User: What surface does this nanobody cover on its target, a Fusobacterium virulence factor?

Target: MNKLVFKSKDNEMIFHPGYLIKNIMDEEGKDTKGMVQLLGLTEKEITALINAEISITDDMIDRIVKNYGTSKELWKNFQNKYDLKIKELKENPIIFSFERENEISSDIANNILNTVSERLVIA

Starting nanobody: QLQLVESGGGLVQAGGSLRLSCTASGSAYDMGWFRQGPGKEREFVASIDLSTGTTYYVDSVKGRFTISRDNAKNTLYLQMNSLKSEDTAVYYCAAITGEYNVIWTHWGKGTRVTVSS

In silico complex, binder last:
Amino acid sequence: MNKLVFKSKDNEMIFHPGYLIKNIMDEEGKDTKGMVQLLGLTEKEITALINAEISITDDMIDRIVKNYGTSKELWKNFQNKYDLKIKELKENPIIFSFERENEISSDIANNILNTVSERLVIA
Amino acid sequence: QLQLVESGGGLVQAGGSLRLSCTASGSAYDMGWFRQGPGKEREFVASIDLSTGTTYYVDSVKGRFTISRDNAKNTLYLQMNSLKSEDTAVYYCAAITGEYNVIWTHWGKGTRVTVSS
């Protein structure tokens, strides 16, 4: 089973874009079928993403942005950070095993995603 | 808590124009417009990334609608031109308030737009 969210030894939080999709599903109260039109993705694509079975592609991001209107760069950044960390973990199997055993609560993960900065309060 | 107040809705003839406004009581990372037509699910219309100014539109409104903002008034606008009967809906202002989030969690009460054929 692939993890959608994990915490590294350095306390860095790593999110697969599928975690974000699951959060949208919870907010909208929709299953994978109900999300097809909202995200502009196929049910197969949504299922694979929420199980961390595939990476989100630029084409998928473009469809999500067109139909749901969120920041394109945010999706890209999450996938890039996830891919980089997975590569690092595969090259260091002992660290990989340790970090997979460190569970985090969804409350902690969602608090990080909902961080607010003053950069958007501009006169 | 961030509050969003829409205004500018009304009755307009097909081919006409209308400008919607949304005043925000605080900061956000993204703001946008959604709409819900009679008997339909709520759908995305347009959004803007407030840090970069990048705009996004659903295909059905491209070239007709323009989203913009006035930071001094903390106000989001939707200029709607060449209106069609299919644009009849309650229009909702929405915001994303988390720096690393993609979820529209804050919503206004909506403003009604009716396009007469």

Advisor: It covers a mostly helical patch spanning target residues 20–30 and 65–78, and reaches the target's C-terminal stretch. Numbering is sequential along each chain, with no antibody scheme. All structures and outcomes here are computed predictions, untested by experiment.

User: How would G98R change the binder's engagement with the target?

Advisor: It weakens predicted engagement. Binder G98 only grazes target L113, N114 and T115, and with arginine the candidate has no reliable placement. The loop may need glycine's small size or flexibility.

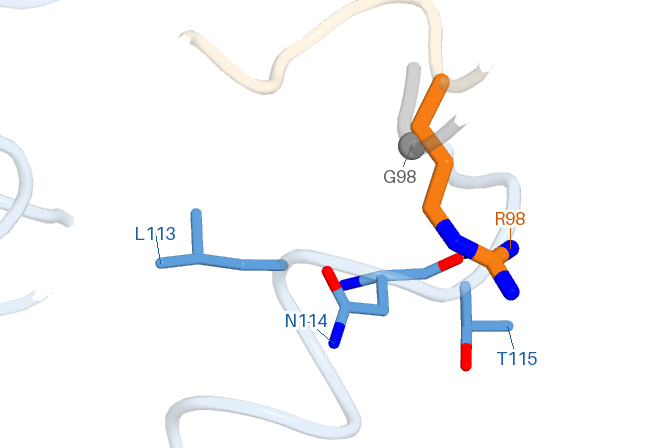
G98R is shown with the old residue in gray, the new in orange, and target L113, N114 and T115 in blue. Throughout, dashed lines are the polar contacts of just the one model drawn; a bond that most other predictions lack is treated as absent in the text.

User: Would you keep T105D or drop it?

Advisor: Keep it; predicted binding improves, making this the best design so far. The threonine brushes target E27, while the aspartate has no stable partner. Binder N101 also loses a backbone hydrogen bond to target L113, and binder V102 loses contact with target L74, so the contacts don't explain the gain.

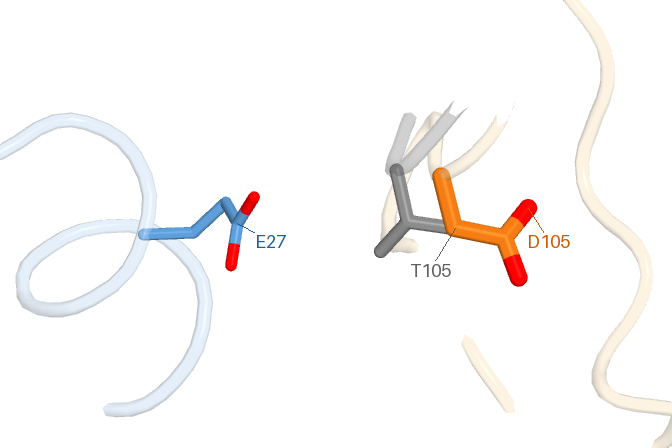
T105D is shown with target E27.

User: With T105D in place, is G98R a help, a hindrance, or neither?

Advisor: A predicted hindrance, so glycine stays. Arginine rests against target N114, which glycine only skims. The added contact apparently fails to repay the cost of a bulky, charged residue in this loop.

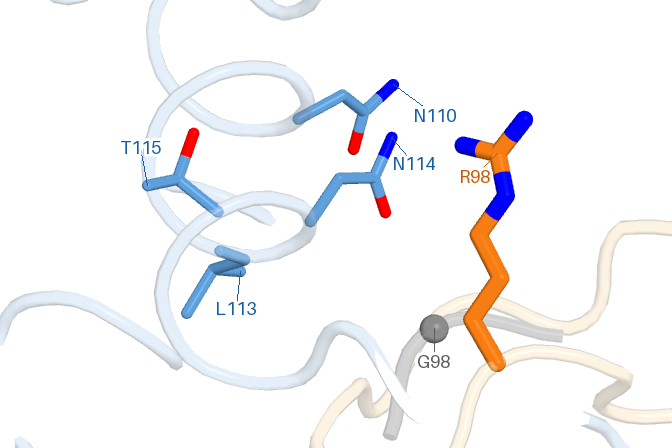
G98R is shown with target N110, L113, N114 and T115.

User: How would W104T change engagement?

Advisor: It greatly weakens modelled engagement. Binder W104 lies against target Y68 and G69 and hydrogen-bonds to the Y68 backbone. With threonine, no dependable binding arrangement emerges. It is probably too short to replace the indole ring, which supplies both a broad surface and a hydrogen-bond donor.

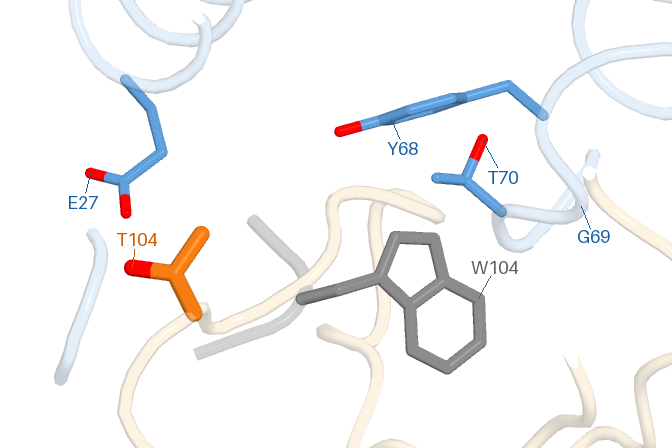
W104T is overlaid on the earlier design's pose, with target E27, Y68, G69 and T70.

User: Would you keep or drop I96S?

Advisor: Drop it; predicted binding suffers badly. Binder I96 has only marginal contact with target T70, yet the serine candidate cannot be placed with confidence. Isoleucine's hydrophobic bulk may support the binder's own loop.

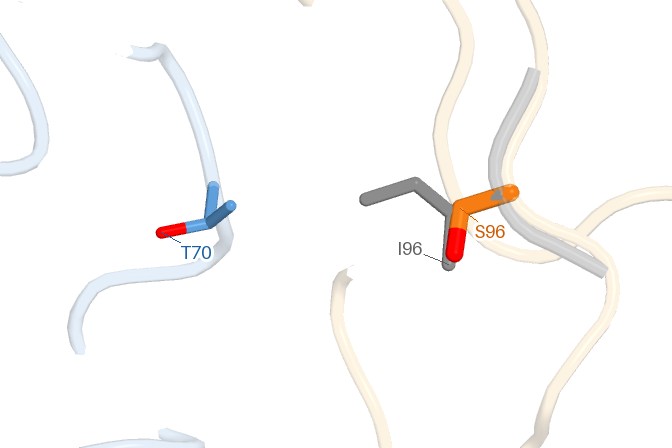
I96S is overlaid on the earlier design's pose, with target T70.

User: What is your verdict on S27N?

Advisor: Neither a help nor a hindrance in the prediction, so serine stays. Neither side chain holds a lasting contact with the target, which likely explains why this polar exchange matters little.

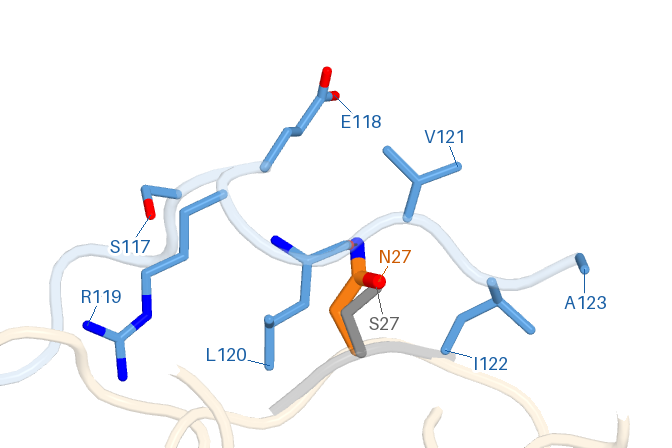
S27N is shown with target residues S117 through A123.

User: How would E99T affect engagement?

Advisor: It leaves predicted engagement about the same and isn't carried forward. Binder E99 grazes target L74, L113 and N114. Threonine makes a backbone hydrogen bond to target R119, which also gains a salt bridge with binder D30, but these additions bring no clear benefit.

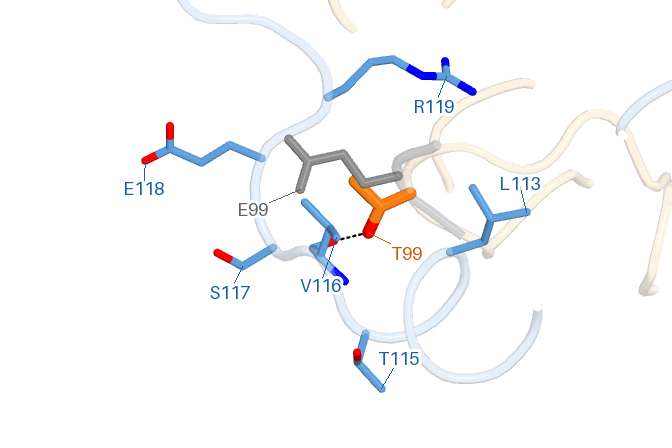
E99T is shown with target L113 and T115 through R119.

User: Keep or drop Y29H+N101T?

Advisor: Drop it; expected binding falls sharply. In the best design so far, binder Y29 has no persistent target contact, while binder N101 hydrogen-bonds to target N114. The candidate has no trustworthy pose. Either substitution could disturb a loop's shape, and their effects can't be separated.

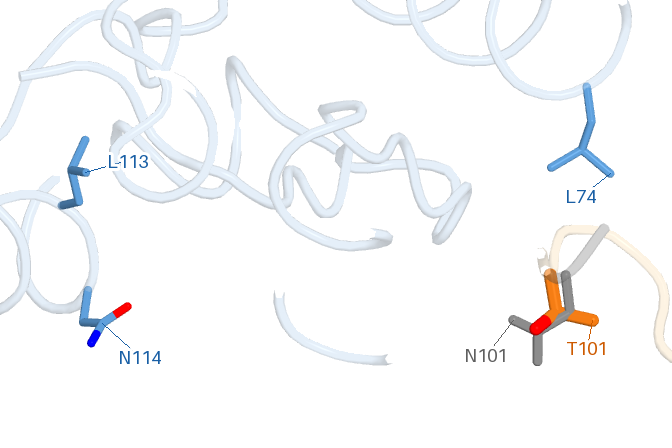
N101T is shown with target L74, L113 and N114.

User: Does D49G+V102I help, hinder, or neither?

Advisor: It is a large predicted hindrance. Binder D49 hydrogen-bonds to target S71, and binder V102 nestles among target L20, I24, T70 and W75. The candidate's placement is uncertain. Glycine removes the bonding side chain and isoleucine may overfill a snug pocket, so either could be responsible.

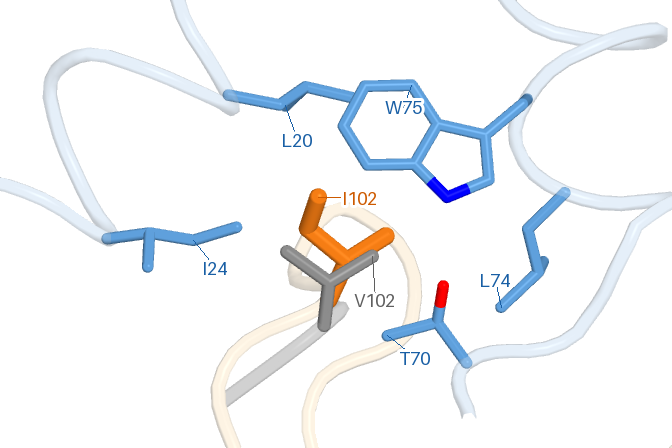
V102I is shown with target L20, I24, T70, L74 and W75.

User: What would Y100H do to engagement?

Advisor: It weakens computed engagement severely. Binder Y100 leans on target F78 and shares a backbone hydrogen bond with target L113. With histidine, no convincing pose emerges. Its smaller, more polar ring is plausibly a poorer partner for phenylalanine.

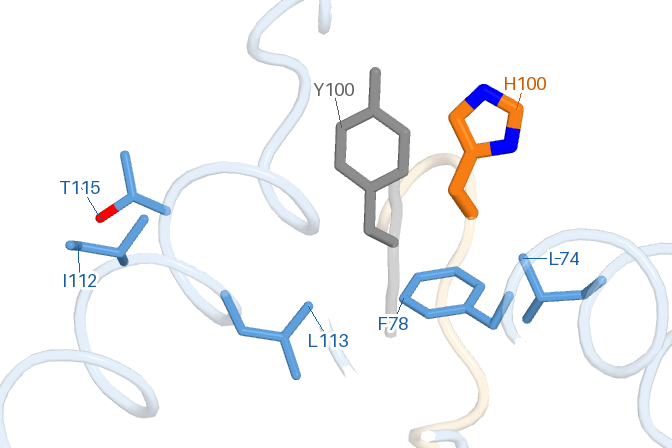
Y100H is shown with target L74, F78, I112, L113 and T115.

User: Would you keep I96L+N101D?

Advisor: Drop it; predicted binding is far worse. Beforehand, binder I96 brushes target T70 and binder N101 hydrogen-bonds to target N114; afterward, the complex is too uncertain to read. Leucine branches differently, and aspartate trades a hydrogen-bond donor for a charge, but neither can be blamed alone.

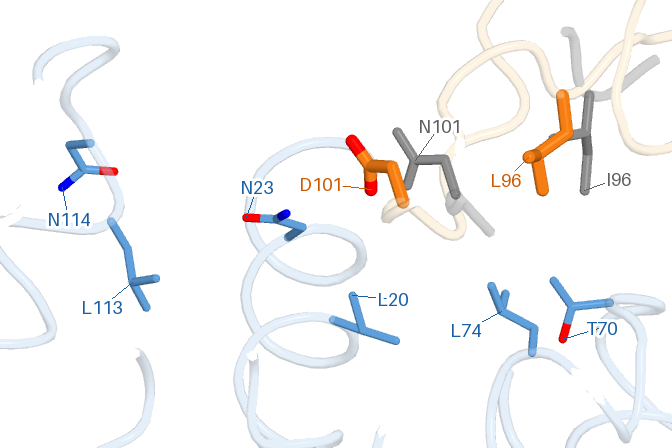
I96L+N101D is shown with target L20, N23, T70, L74, L113 and N114.

User: What is your verdict on D30N?

Advisor: A large help to predicted binding, and it joins T105D in the best design so far. Binder D30 hardly reaches target S71, whereas asparagine hydrogen-bonds to it. A neutral amide can both donate and accept hydrogen bonds and costs less to bury than a carboxylate, which may explain the gain.

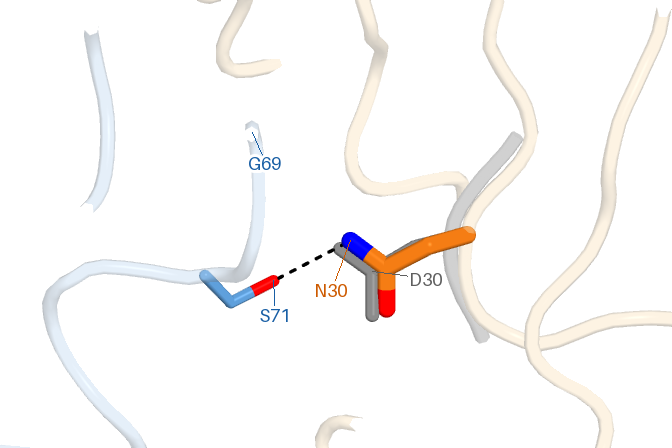
D30N is shown with target G69 and S71.

User: How would E99Q change engagement?

Advisor: Modelled engagement is essentially unchanged, so glutamate stays. Binder E99 now rests on target V116. Glutamine instead makes a backbone hydrogen bond with target T115 and bonds to both the backbone and side chain of target S117. As with threonine, extra bonds to this stretch seem to add little, perhaps because they only replace bonds to water.

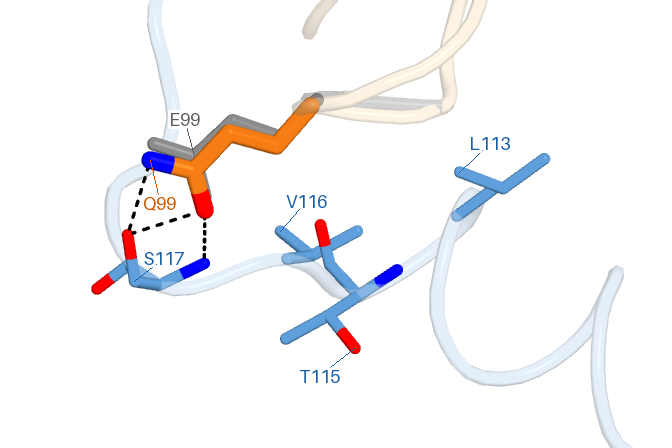
E99Q is shown with target L113, T115, V116 and S117.

User: Keep or drop S47N+N101S?

Advisor: Keep it; predicted binding improves, and this becomes the best design so far. Binder residue 47 still lies against target G69, but its hydrogen bond moves from that residue's backbone to the backbone of target T70. Binder residue 101 gives up its bond to target N114 and just skims target L74.

The binder also shifts: its V102 gains a backbone hydrogen bond to target Y68 and packing against target L74, while its Y100 loses contact with target L113. Closer seating on the helical patch may outweigh those losses, though neither substitution can take sole credit.

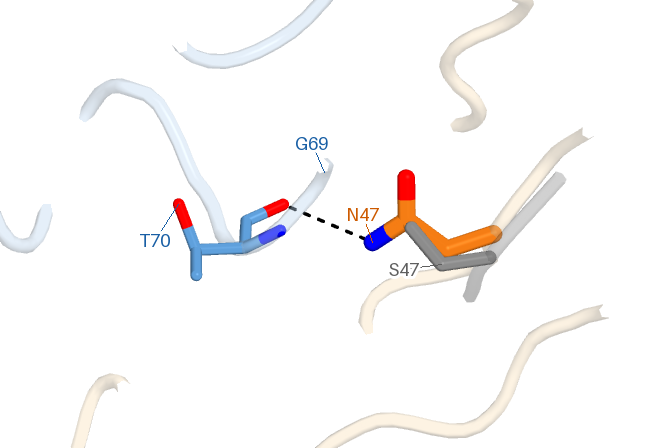
S47N is shown with target G69 and T70.

User: Is E99D+Y100W a help, a hindrance, or neither?

Advisor: A hindrance to expected binding, so it is set aside. Binder residue 99 loses its faint contact with target L74. Tryptophan keeps tyrosine's contact with target F78 and adds target N77. The wider contact doesn't account for the decline, which could come from either substitution.

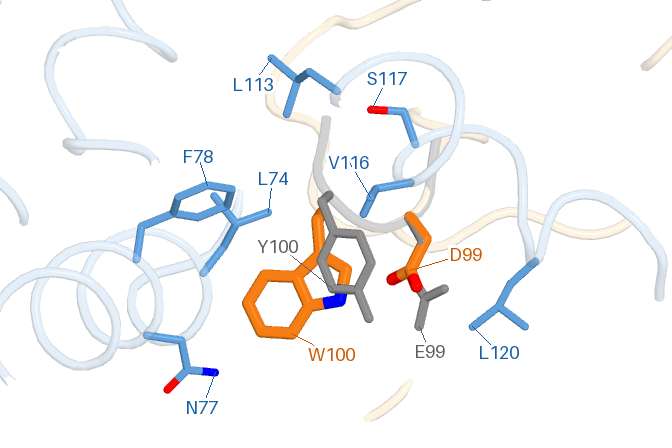
E99D+Y100W is shown with target residues including L74, N77 and F78.

User: How would I103W alter engagement?

Advisor: It weakens predicted engagement greatly. Binder I103 fits against target N23, I24 and E27, and tryptophan loses I24. Binder V102 also loses its backbone bond to target Y68, although binder R42 gains a salt bridge with target E28. The large ring probably keeps the loop from seating closely.

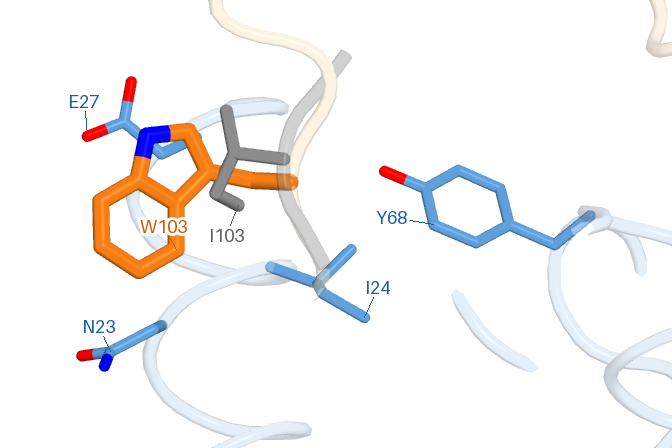
I103W is shown with target N23, I24, E27 and Y68.

User: Which design is best overall?

Advisor: The one carrying D30N+S47N+N101S+T105D. It is predicted to bind far better than the starting nanobody, with a confidently modelled interface.

Its sequence is: QLQLVESGGGLVQAGGSLRLSCTASGSAYNMGWFRQGPGKEREFVANIDLSTGTTYYVDSVKGRFTISRDNAKNTLYLQMNSLKSEDTAVYYCAAITGEYSVIWDHWGKGTRVTVSS

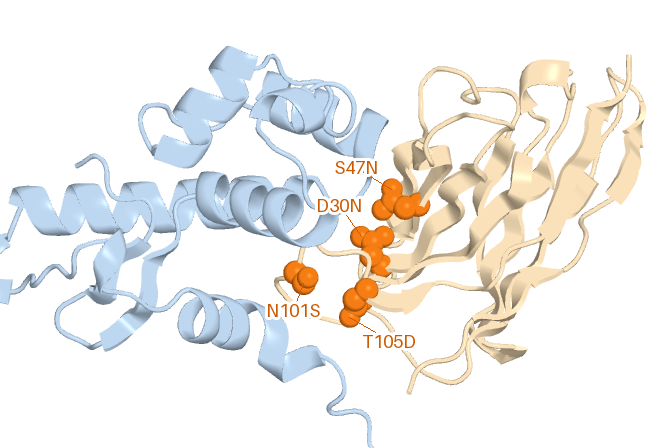
The whole final complex shows the target in pale blue, the binder in pale orange, and side chains that differ from the start as orange spheres.

User: What does this target want from a binder?

Advisor: The predictions favor a closely fitted hydrophobic loop on the helical patch. Binder V102 sits among target L20, I24, T70, L74 and W75, and binder position 103 prefers isoleucine to a bulky ring. Aromatics flank them, with binder Y100 on target F78 and binder W104 on target Y68.

Around that core, they favor compact hydrogen-bonding side chains: binder N30 and D49 at target S71, and binder N47 at the target T70 backbone. Binder F44 and Y56 add aromatic packing, and binder E41 and D59 pair with target K30 and K66, respectively, though no candidate tests those four positions.

The predictions also favor binder I96, G98 and D105 despite little direct contact. They argue against arginine at binder position 98, tryptophan at 103, and smaller polar residues at 96, 100 or 104, and they show little return from extra hydrogen bonds to the target's C-terminal stretch.